# Edits to an antibody Fv against acylphosphatase

Target, acylphosphatase from Eumetazoa: MSADLLSVDFEVFGKVQGVFFRKYTQSEAKKLGLVGWVRNTAAGTVQGRVQGPGDQVRQMQEWLKTTGSPQSRIVQAQFTNEQKVQALDFTDFQVVRT

Starting Fv, with the heavy chain (HC) and light chain (LC) each numbered sequentially: VH: QVQLQQSGPRLVRPSQTLSLTCAISGDSISSSAEGWSWIRQSPSRGLEWLGRTFFVGLQDNDYAVSVKSRITVNPDTSRNQFTLQLNSVTPEDTALYYCARINLDDPPRDIWGQGTLVTVSS VL: QSALTQPASVSGSPGQSITISCTGTSSIVGFIDFVSWYQQHPDKAPKVLLYEVDMRPSGVSSRFSGSKSGNTASLTISGLQAEDQADYHCSSLAENSSLVFGGGTKLTVL

Here is the predicted structure of the unmutated complex.
């Protein structure tokens, strides 16, 4: 059953800052019913964590690899700490700004 | 504190290249996650964003579709400035030109230059 | 026609509230969440009042507020003051990542 909850960390490389990538990530995550967070890094990448139903997490991973925001140019998306979780650690999907 | 100082000619003949320079003080052109933009303003078309150069991960440029075939924005990191080149100008390019540091993706810390009125006429 | 449509002018009396609209085309709908508002006094460069629809930068009065509904973002100025007389521009990111501005709205305080 695709009701398993997954947690995945991600980092996206390329032209991904200054192109509204984080807002589009938040929008896509919300459409898929996912929770977590996303931020810009000092290294020029976008990183975050996404949690939710496994099928929806896989769709989010595909979006992060192949689509992104309209003006982004994704070179690579890396995924780490993929694991089943018993409960979600977040109530929404937030853009983290510093 | 950051300041932008513009320079360049105020009269350009049709078919020539409009060239303006924006000097940055109090910030480094290469150290900002923000975009360094050119915007123009005319009574008939209001504010028009023309393009930007930016340094986040890699240096890159974005240009408005309306001018993409004629525009170049060149960063000069050694002089801490950036330039606008707009080729093949017509009287329709007559406008007040601004340079600006504009961040659309984070809380804004926008800084605008003083403006340069450029007239294109024969 | 601009992808963002604003009324050409609005007016109000001191102490009143006024609202300026900014309506996007369908190609802007996804970007309406990135609407910014600028205030421009005569012979001055524009100054950011709001970003991301309703966020105020430090130093901007709480009399300025923003909202959106559908393809329309709104700037509301409460407690109208004489110094609010200016041009107001909305901006957003077009689908091709070009920054676009509305045509501007002249606010007159009577």
């Amino acid at each position: 059953m695709s009701a398993d909850l997954l947690s995945v960390d991600f980092e996206v490389f390329g032209k991904v800052q200054g192109v509204f990538f984080r807002k589009y990530t938040q929008s896509e995550a919300k459409k898929l019913g996912l929770v977590g967070w996303v931020r810009n890094t000092a290294a020029g990448t976008v990183q975050g964590r996404v949690q939710g139903p496994g099928d929806q997490v896989r769709q989010m991973q595909e979006w992060l690899k192949t689509t992104g925001s309209p003006q982004s140019r994704i070179v690579q998306a890396q995924f780490t700490n993929e694991q089943k979780v018993q409960a979600l650690d977040f109530t929404d999907f937030q853009v983290v700004r510093t | 504190q950051v300041q932008l100082q513009q320079s360049g000619p105020r009269l350009v003949r049709p078919s020539q290249t409009l060239s303006l320079t924006c000097a940055i003080s109090g910030d480094s052109i290469s150290s900002s996650a923000e975009g360094w933009s050119w915007i123009r303003q005319s009574p008939s078309r209001g504010l028009e964003w023309l393009g930007r150069t930016f340094f986040v991960g890699l240096q890159d440029n974005d240009y408005a579709v309306s001018v993409k075939s004629r525009i170049t924005v060149n960063p000069d990191t050694s002089r801490n400035q950036f330039t606008l080149q707009l080729n093949s100008v017509t009287p329709e390019d007559t406008a007040l030109y601004y340079c600006a540091r504009i961040n659309l993706d984070d809380p804004p810390r926008d800084i605008w230059g003083q403006g340069t009125l450029v007239t294109v006429s024969s | 026609q601009s992808a963002l449509t604003q009324p050409a002018s609005v007016s109000g009396s001191p102490g009143q509230s006024i609202t300026i609209s900014c309506t996007g085309t369908s190609s802007i709908v996804g970007f309406i969440d990135f609407v910014s508002w600028y205030q421009q006094h005569p012979d001055k460069a524009p100054k950011v009042l709001l970003y991301e629809v309703d966020m105020r930068p430090s130093g901007v009065s709480s009399r300025f507020s923003g909202s959106k509904s559908g393809n329309t973002a709104s700037l509301t100025i409460s407690g109208l003051q004489a110094e609010d007389q200016a041009d107001y521009h909305c901006s957003s990111l077009a689908e091709n990542s070009s920054l676009v501005f509305g045509g501007g709205t002249k606010l007159t305080v009577l």

All structures and binding outcomes here are computed predictions, not measurements.

## Round 1

LC p.Ser97Pro is predicted to make the binder bind the target about as well as the starting design, which serves as the first template. In CDR-L3, serine only grazes target Gln71, whereas proline packs against it, and HC Asp105 gains a backbone hydrogen bond to target Arg97. These additions bring no clear benefit, and the edit is not kept.

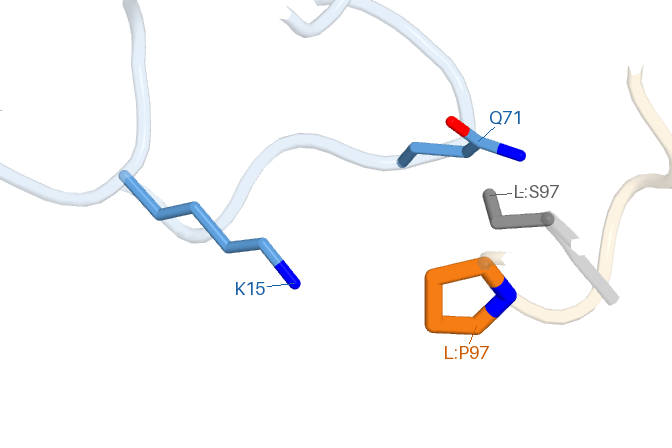
LC p.Ser97Pro with target Lys15 and Gln71, the old binder overlaid on the new pose (old side chain gray, new orange, target residues blue). Here and below, any dashes link polar atoms that lie close in one sampled model; the text follows the consensus of the predictions, so the two can differ.

## Round 2

Assessed with HC p.Phe54Ile, the binder underperforms the template in predicted binding. The CDR-H2 phenylalanine lies against target Lys15, but the isoleucine variant yields no reliable pose. A flat ring may support the long lysine side chain better than a β-branched residue does. Phenylalanine stays.

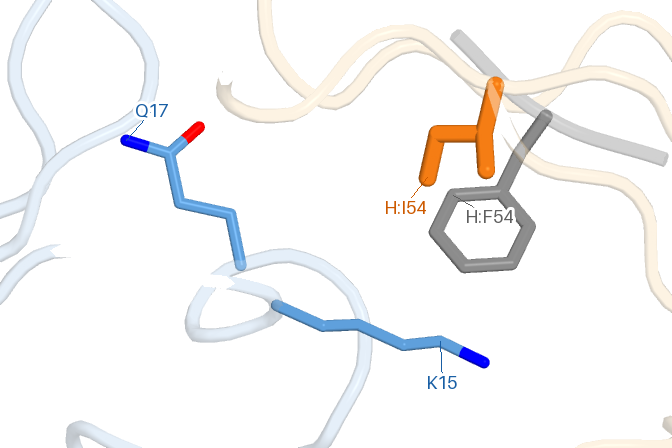
HC p.Phe54Ile with target Lys15 and Gln17.

## Round 3

For LC p.Ser97Tyr, the model indicates impaired binding. Where serine scarcely reaches target Gln71, tyrosine packs against target Phe20, Pro70 and Gln71 and hydrogen-bonds to target Tyr24. However, LC Phe34 loses its packing against that same Tyr24, suggesting that the bulky ring makes its contacts at a neighbor's expense. The edit is dropped.

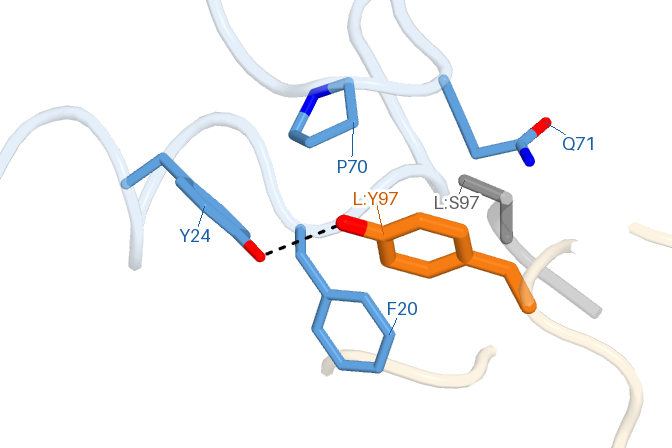
LC p.Ser97Tyr with target Phe20, Tyr24, Pro70 and Gln71.

## Round 4

HC p.Phe54Tyr is expected to leave binding essentially as is. Tyrosine rests against target Lys15 as phenylalanine does. Set beside the isoleucine result, this suggests that the ring matters and the hydroxyl adds little. The template is unchanged.

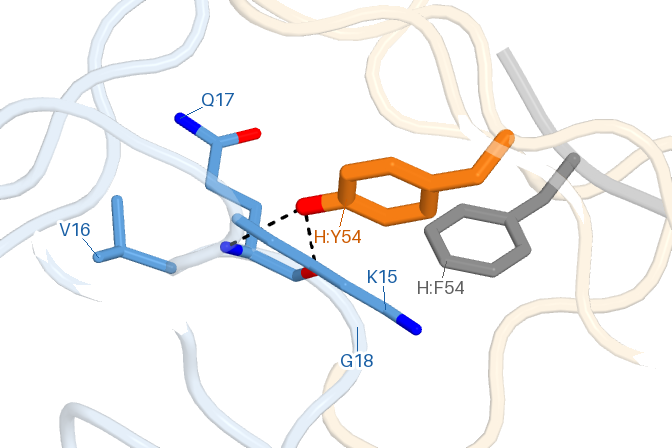
HC p.Phe54Tyr with target Lys15, Val16, Gln17 and Gly18.

## Round 5

HC p.Arg52Thr with LC p.Phe31Tyr, p.Phe34Gln and p.Glu52Tyr makes predicted binding far worse. In the template, HC Arg52 hydrogen-bonds to the backbone of target Gly18, and the two CDR-L1 phenylalanines together cover target Phe20, Lys23, Tyr24 and Pro70. LC Glu52 forms salt bridges with target Lys23 and Arg97. The variant cannot be placed with confidence, so the damage cannot be traced to any one edit. None is kept.

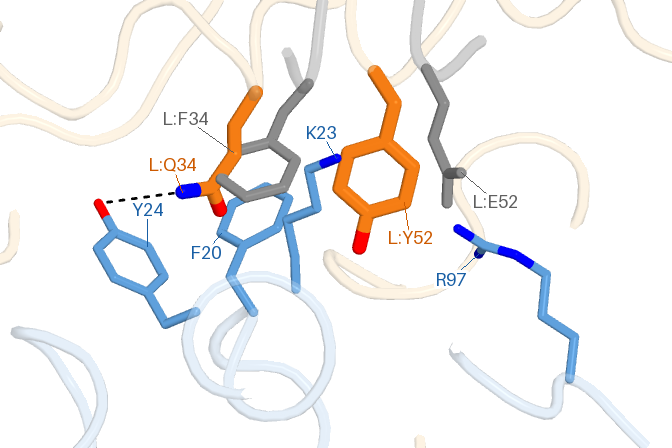
LC p.Phe34Gln and p.Glu52Tyr with target Phe20, Lys23, Tyr24 and Arg97.

## Round 6

Assessed with HC p.Asp105Tyr, the modelled binder performs much like the template. The CDR-H3 aspartate hydrogen-bonds to the backbone of target Gly18 and Phe20 and pairs with target Arg22. Tyrosine instead packs against target Gln17 and Ala42, and the pose shifts.

HC Arg52, Asp60 and Leu104 lose contacts, while HC Val56 gains packing with target Gly14 and Lys15, and LC Phe31 with target Phe20. The exchange appears to balance out, and aspartate stays.

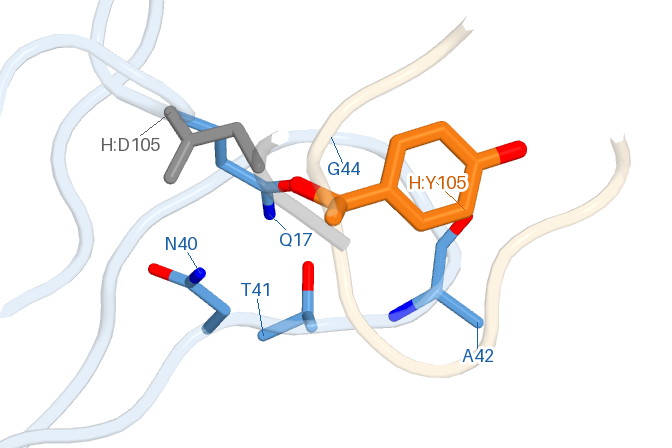
HC p.Asp105Tyr with target Gln17, Asn40, Thr41, Ala42 and Gly44, the old binder overlaid on the new pose.

## Round 7

For LC p.Ser98Pro, the model indicates improved binding. This CDR-L3 serine has no persistent target contact, and proline only brushes target Phe20 and Gln71, but nearby LC Leu93 gains packing against target Tyr24. Because proline restricts the backbone, it may help by holding the loop in a suitable shape. This design becomes the template.

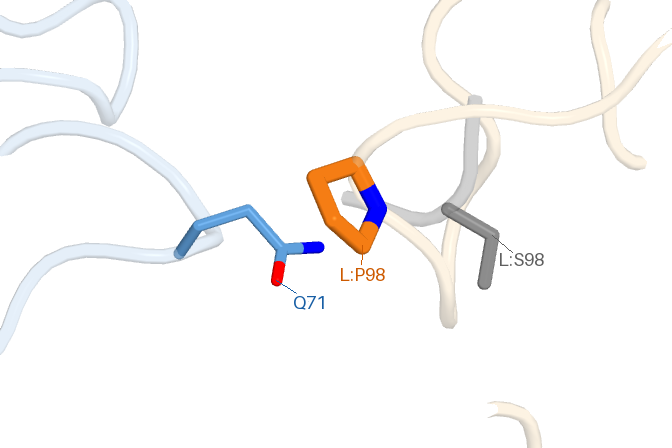
LC p.Ser98Pro with target Gln71.

## Round 8

LC p.Leu93Glu is expected to improve binding. Leucine in CDR-L3 packs against target Phe20 and Tyr24. Glutamate preserves that packing, extends it to target Gln71, and hydrogen-bonds to both Tyr24 and Gln71. Its methylene groups apparently serve the aromatic surface while its carboxylate satisfies the polar groups alongside. HC Asp105 also gains a backbone hydrogen bond to target Arg97. The edit joins the template.

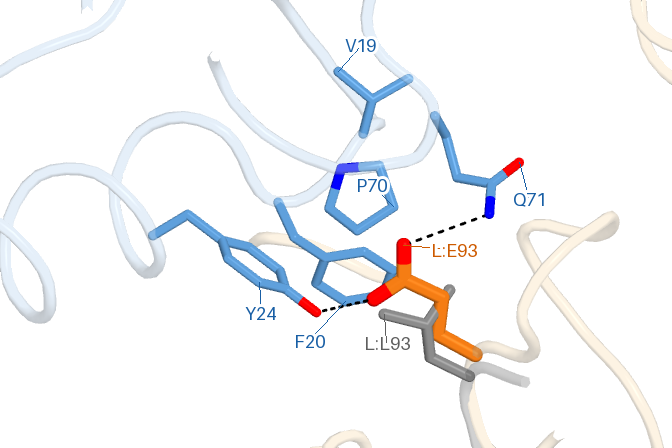
LC p.Leu93Glu with target Phe20, Tyr24, Pro70 and Gln71.

## Round 9

HC p.Leu58Val, p.Leu104Trp and p.Pro107Gly with LC p.Phe31Leu make predicted binding worse. HC Trp104 still meets target Phe20, but the smaller replacements all give up packing. HC Val58 loses target Gly14, HC Gly107 hardly reaches target Arg97, and LC Leu31 loses target Pro70 and only skims Tyr24. The hydrogen bond from LC Glu93 to target Gln71 also disappears. A looser fit is a plausible cause, and the set is discarded.

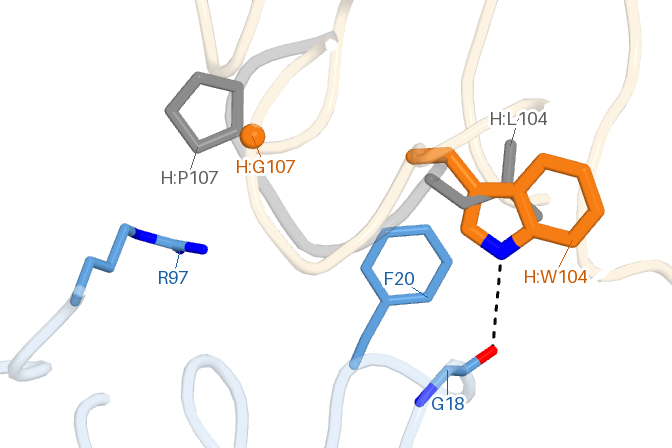
HC p.Leu104Trp and p.Pro107Gly with target Gly18, Phe20 and Arg97.

## Round 10

Assessed with LC p.Gly30Ile, p.Glu52Trp, p.Glu93Leu and p.Pro98Thr, the binder falls far below the template in predicted binding. The edits remove the carboxylates that engage target Arg97, Tyr24 and Gln71, replace the CDR-L3 proline, and add bulk where glycine grazes target Tyr24. Any of these could contribute, and no dependable pose emerges to show new contacts. The template stands.

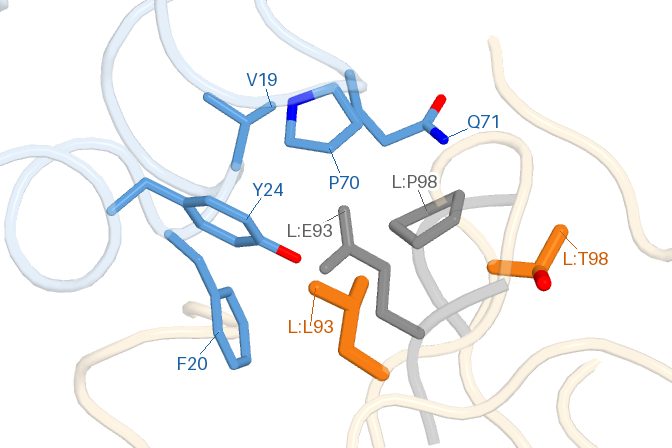
LC p.Glu93Leu and p.Pro98Thr with target Phe20, Tyr24, Pro70 and Gln71.

## Round 11

For HC p.Ser32Arg, the model indicates essentially unaltered binding. The CDR-H1 serine makes no lasting contact, whereas arginine hydrogen-bonds to target Gln17 and the backbone of target Thr41 and packs against target Ala42. The cost of ordering and desolvating a long, charged side chain may offset these gains. The edit is not carried forward.

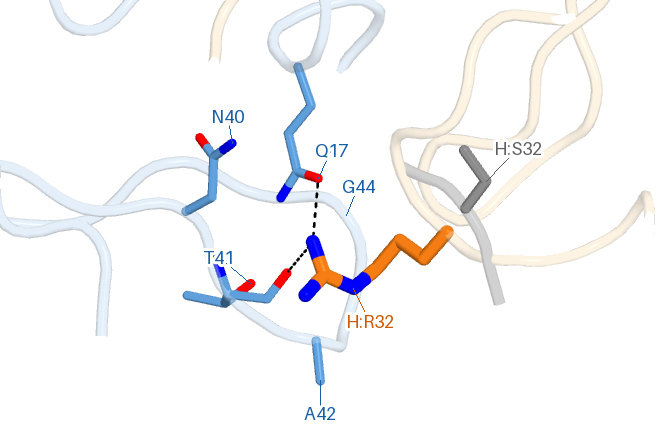
HC p.Ser32Arg with target Gln17, Thr41 and Ala42.

## Round 12

HC p.Phe54Gln, p.Val56Leu and p.Asp60Pro with LC p.Glu93Ser are expected to weaken binding greatly. HC Gln54 trades packing against target Lys15 for a hydrogen bond to the backbone of target Gln17, and HC Leu56 meets target Ala42 instead of Gln17. HC Pro60 forfeits the salt bridge to target Arg73, and HC Arg52 now lies near the like charge of target Lys15.

LC Ser93 retains only target Phe20, and backbone hydrogen bonds to target Arg22 and Gln71 vanish elsewhere. Poorer charge matching and lost hydrogen bonds probably both count. The set is rejected.

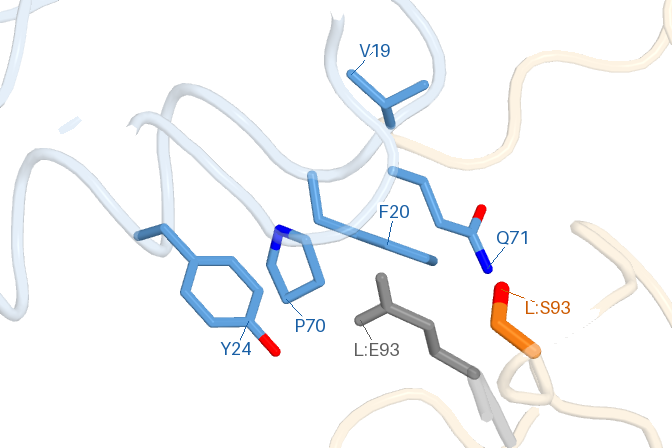
LC p.Glu93Ser with target Phe20, Tyr24, Pro70 and Gln71.

## Round 13

HC p.Ser32Arg with LC p.Glu93Leu, p.Asn96Ser and p.Pro98Ser makes predicted binding far worse. LC Leu93 keeps target Phe20 but loses Tyr24 and Gln71, and LC Ala94 loses its backbone hydrogen bond to target Gln71. The other new side chains make only glancing contacts. Undoing both earlier CDR-L3 gains is the likeliest explanation, although this round does not separate the edits. None is retained.

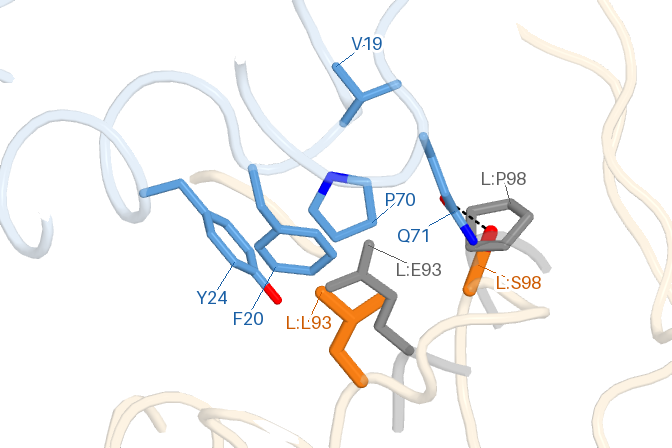
LC p.Glu93Leu and p.Pro98Ser with target Phe20, Tyr24, Pro70 and Gln71.

## Round 14

Assessed with HC p.Arg52Tyr, p.Phe54Asp and p.Val56Leu plus LC p.Phe34Val, the modelled binder greatly underperforms the template. HC Tyr52 engages target Lys15 instead of the Gly18 backbone, HC Asp54 scarcely contacts that lysine, and HC Leu56 stays against target Gln17. LC Val34 keeps target Phe20 but not Lys23 or Tyr24.

Salt bridges also break between HC Asp62 and target Lys15, and between HC Asp106 and target Arg22 and Arg97. The harm thus seems to spread beyond the edited sites, and the template is kept.

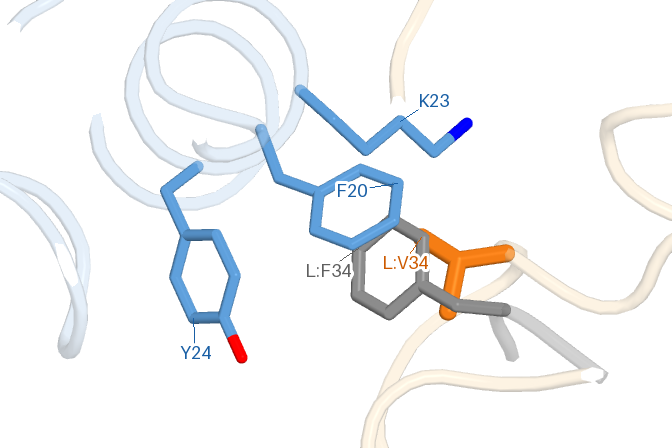
LC p.Phe34Val with target Phe20, Lys23 and Tyr24.

## Round 15

For HC p.Ala33Gly, p.Phe54Tyr and p.Asn103Ile with LC p.Phe34Val, the model indicates improved binding. HC Gly33 gives up a faint contact with target Gln17, HC Tyr54 keeps a ring against target Lys15, and HC position 103 has no stable target contact before or after. LC Val34 again retains only target Phe20.

These contacts do not explain the gain, and no single edit can be credited. Valine is evidently tolerated here, which points tentatively to the CDR-H2 edits as the problem in round 14. All four edits are adopted.

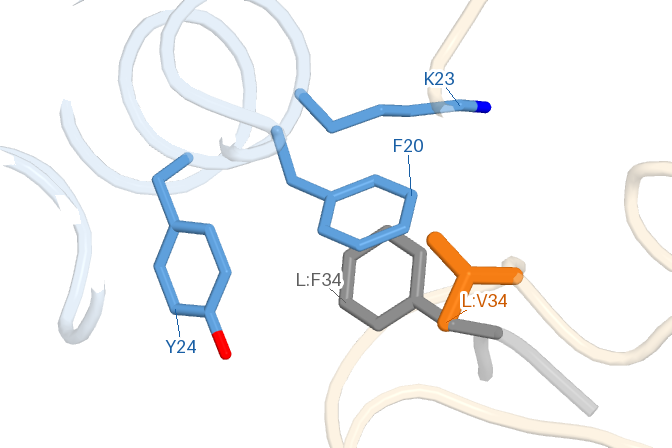
LC p.Phe34Val beside target Phe20, Lys23 and Tyr24.

## Final design and target preferences

The round 15 design is the best overall, with a confidently modelled interface and far better predicted binding than the start. It carries HC p.Ala33Gly, p.Phe54Tyr and p.Asn103Ile, and LC p.Phe34Val, p.Leu93Glu and p.Ser98Pro.

Final Fv: VH: QVQLQQSGPRLVRPSQTLSLTCAISGDSISSSGEGWSWIRQSPSRGLEWLGRTYFVGLQDNDYAVSVKSRITVNPDTSRNQFTLQLNSVTPEDTALYYCARIILDDPPRDIWGQGTLVTVSS VL: QSALTQPASVSGSPGQSITISCTGTSSIVGFIDVVSWYQQHPDKAPKVLLYEVDMRPSGVSSRFSGSKSGNTASLTISGLQAEDQADYHCSSEAENSPLVFGGGTKLTVL

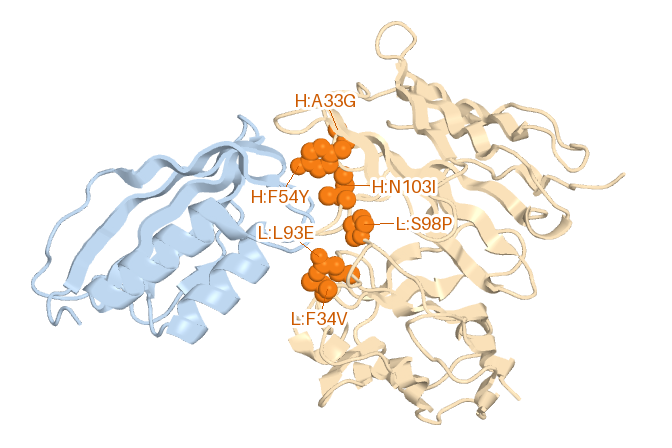
The final complex, with the target pale blue, the binder pale orange and side chains that differ from the start as orange spheres.

The predictions favor a binder that packs around target Phe20 and Tyr24 and meets the surrounding basic residues with acidic ones. The clearest preferences, each shown by a single edit, are glutamate at LC 93, which combines packing with hydrogen bonding, and proline at LC 98. HC Leu104 and LC Val34 cover target Phe20, while LC Phe31 and Ile32 cover target Tyr24.

In the favored design, HC Asp60 and Asp62 pair with target Lys15, and Asp60 also with target Arg73. HC Asp105, HC Asp106 and LC Glu52 between them engage target Arg22, Lys23 and Arg97, although tyrosine is tolerated at HC 105 in a shifted pose. HC 54 appears to need an aromatic ring against target Lys15, and HC Arg52 holds the target Gly18 backbone.

The predictions disfavor isoleucine at HC 54, tyrosine at LC 97, and combined edits that strip acidic partners or undo the CDR-L3 gains. Extra contacts at LC 97 or HC 32 bring no predicted advantage by themselves.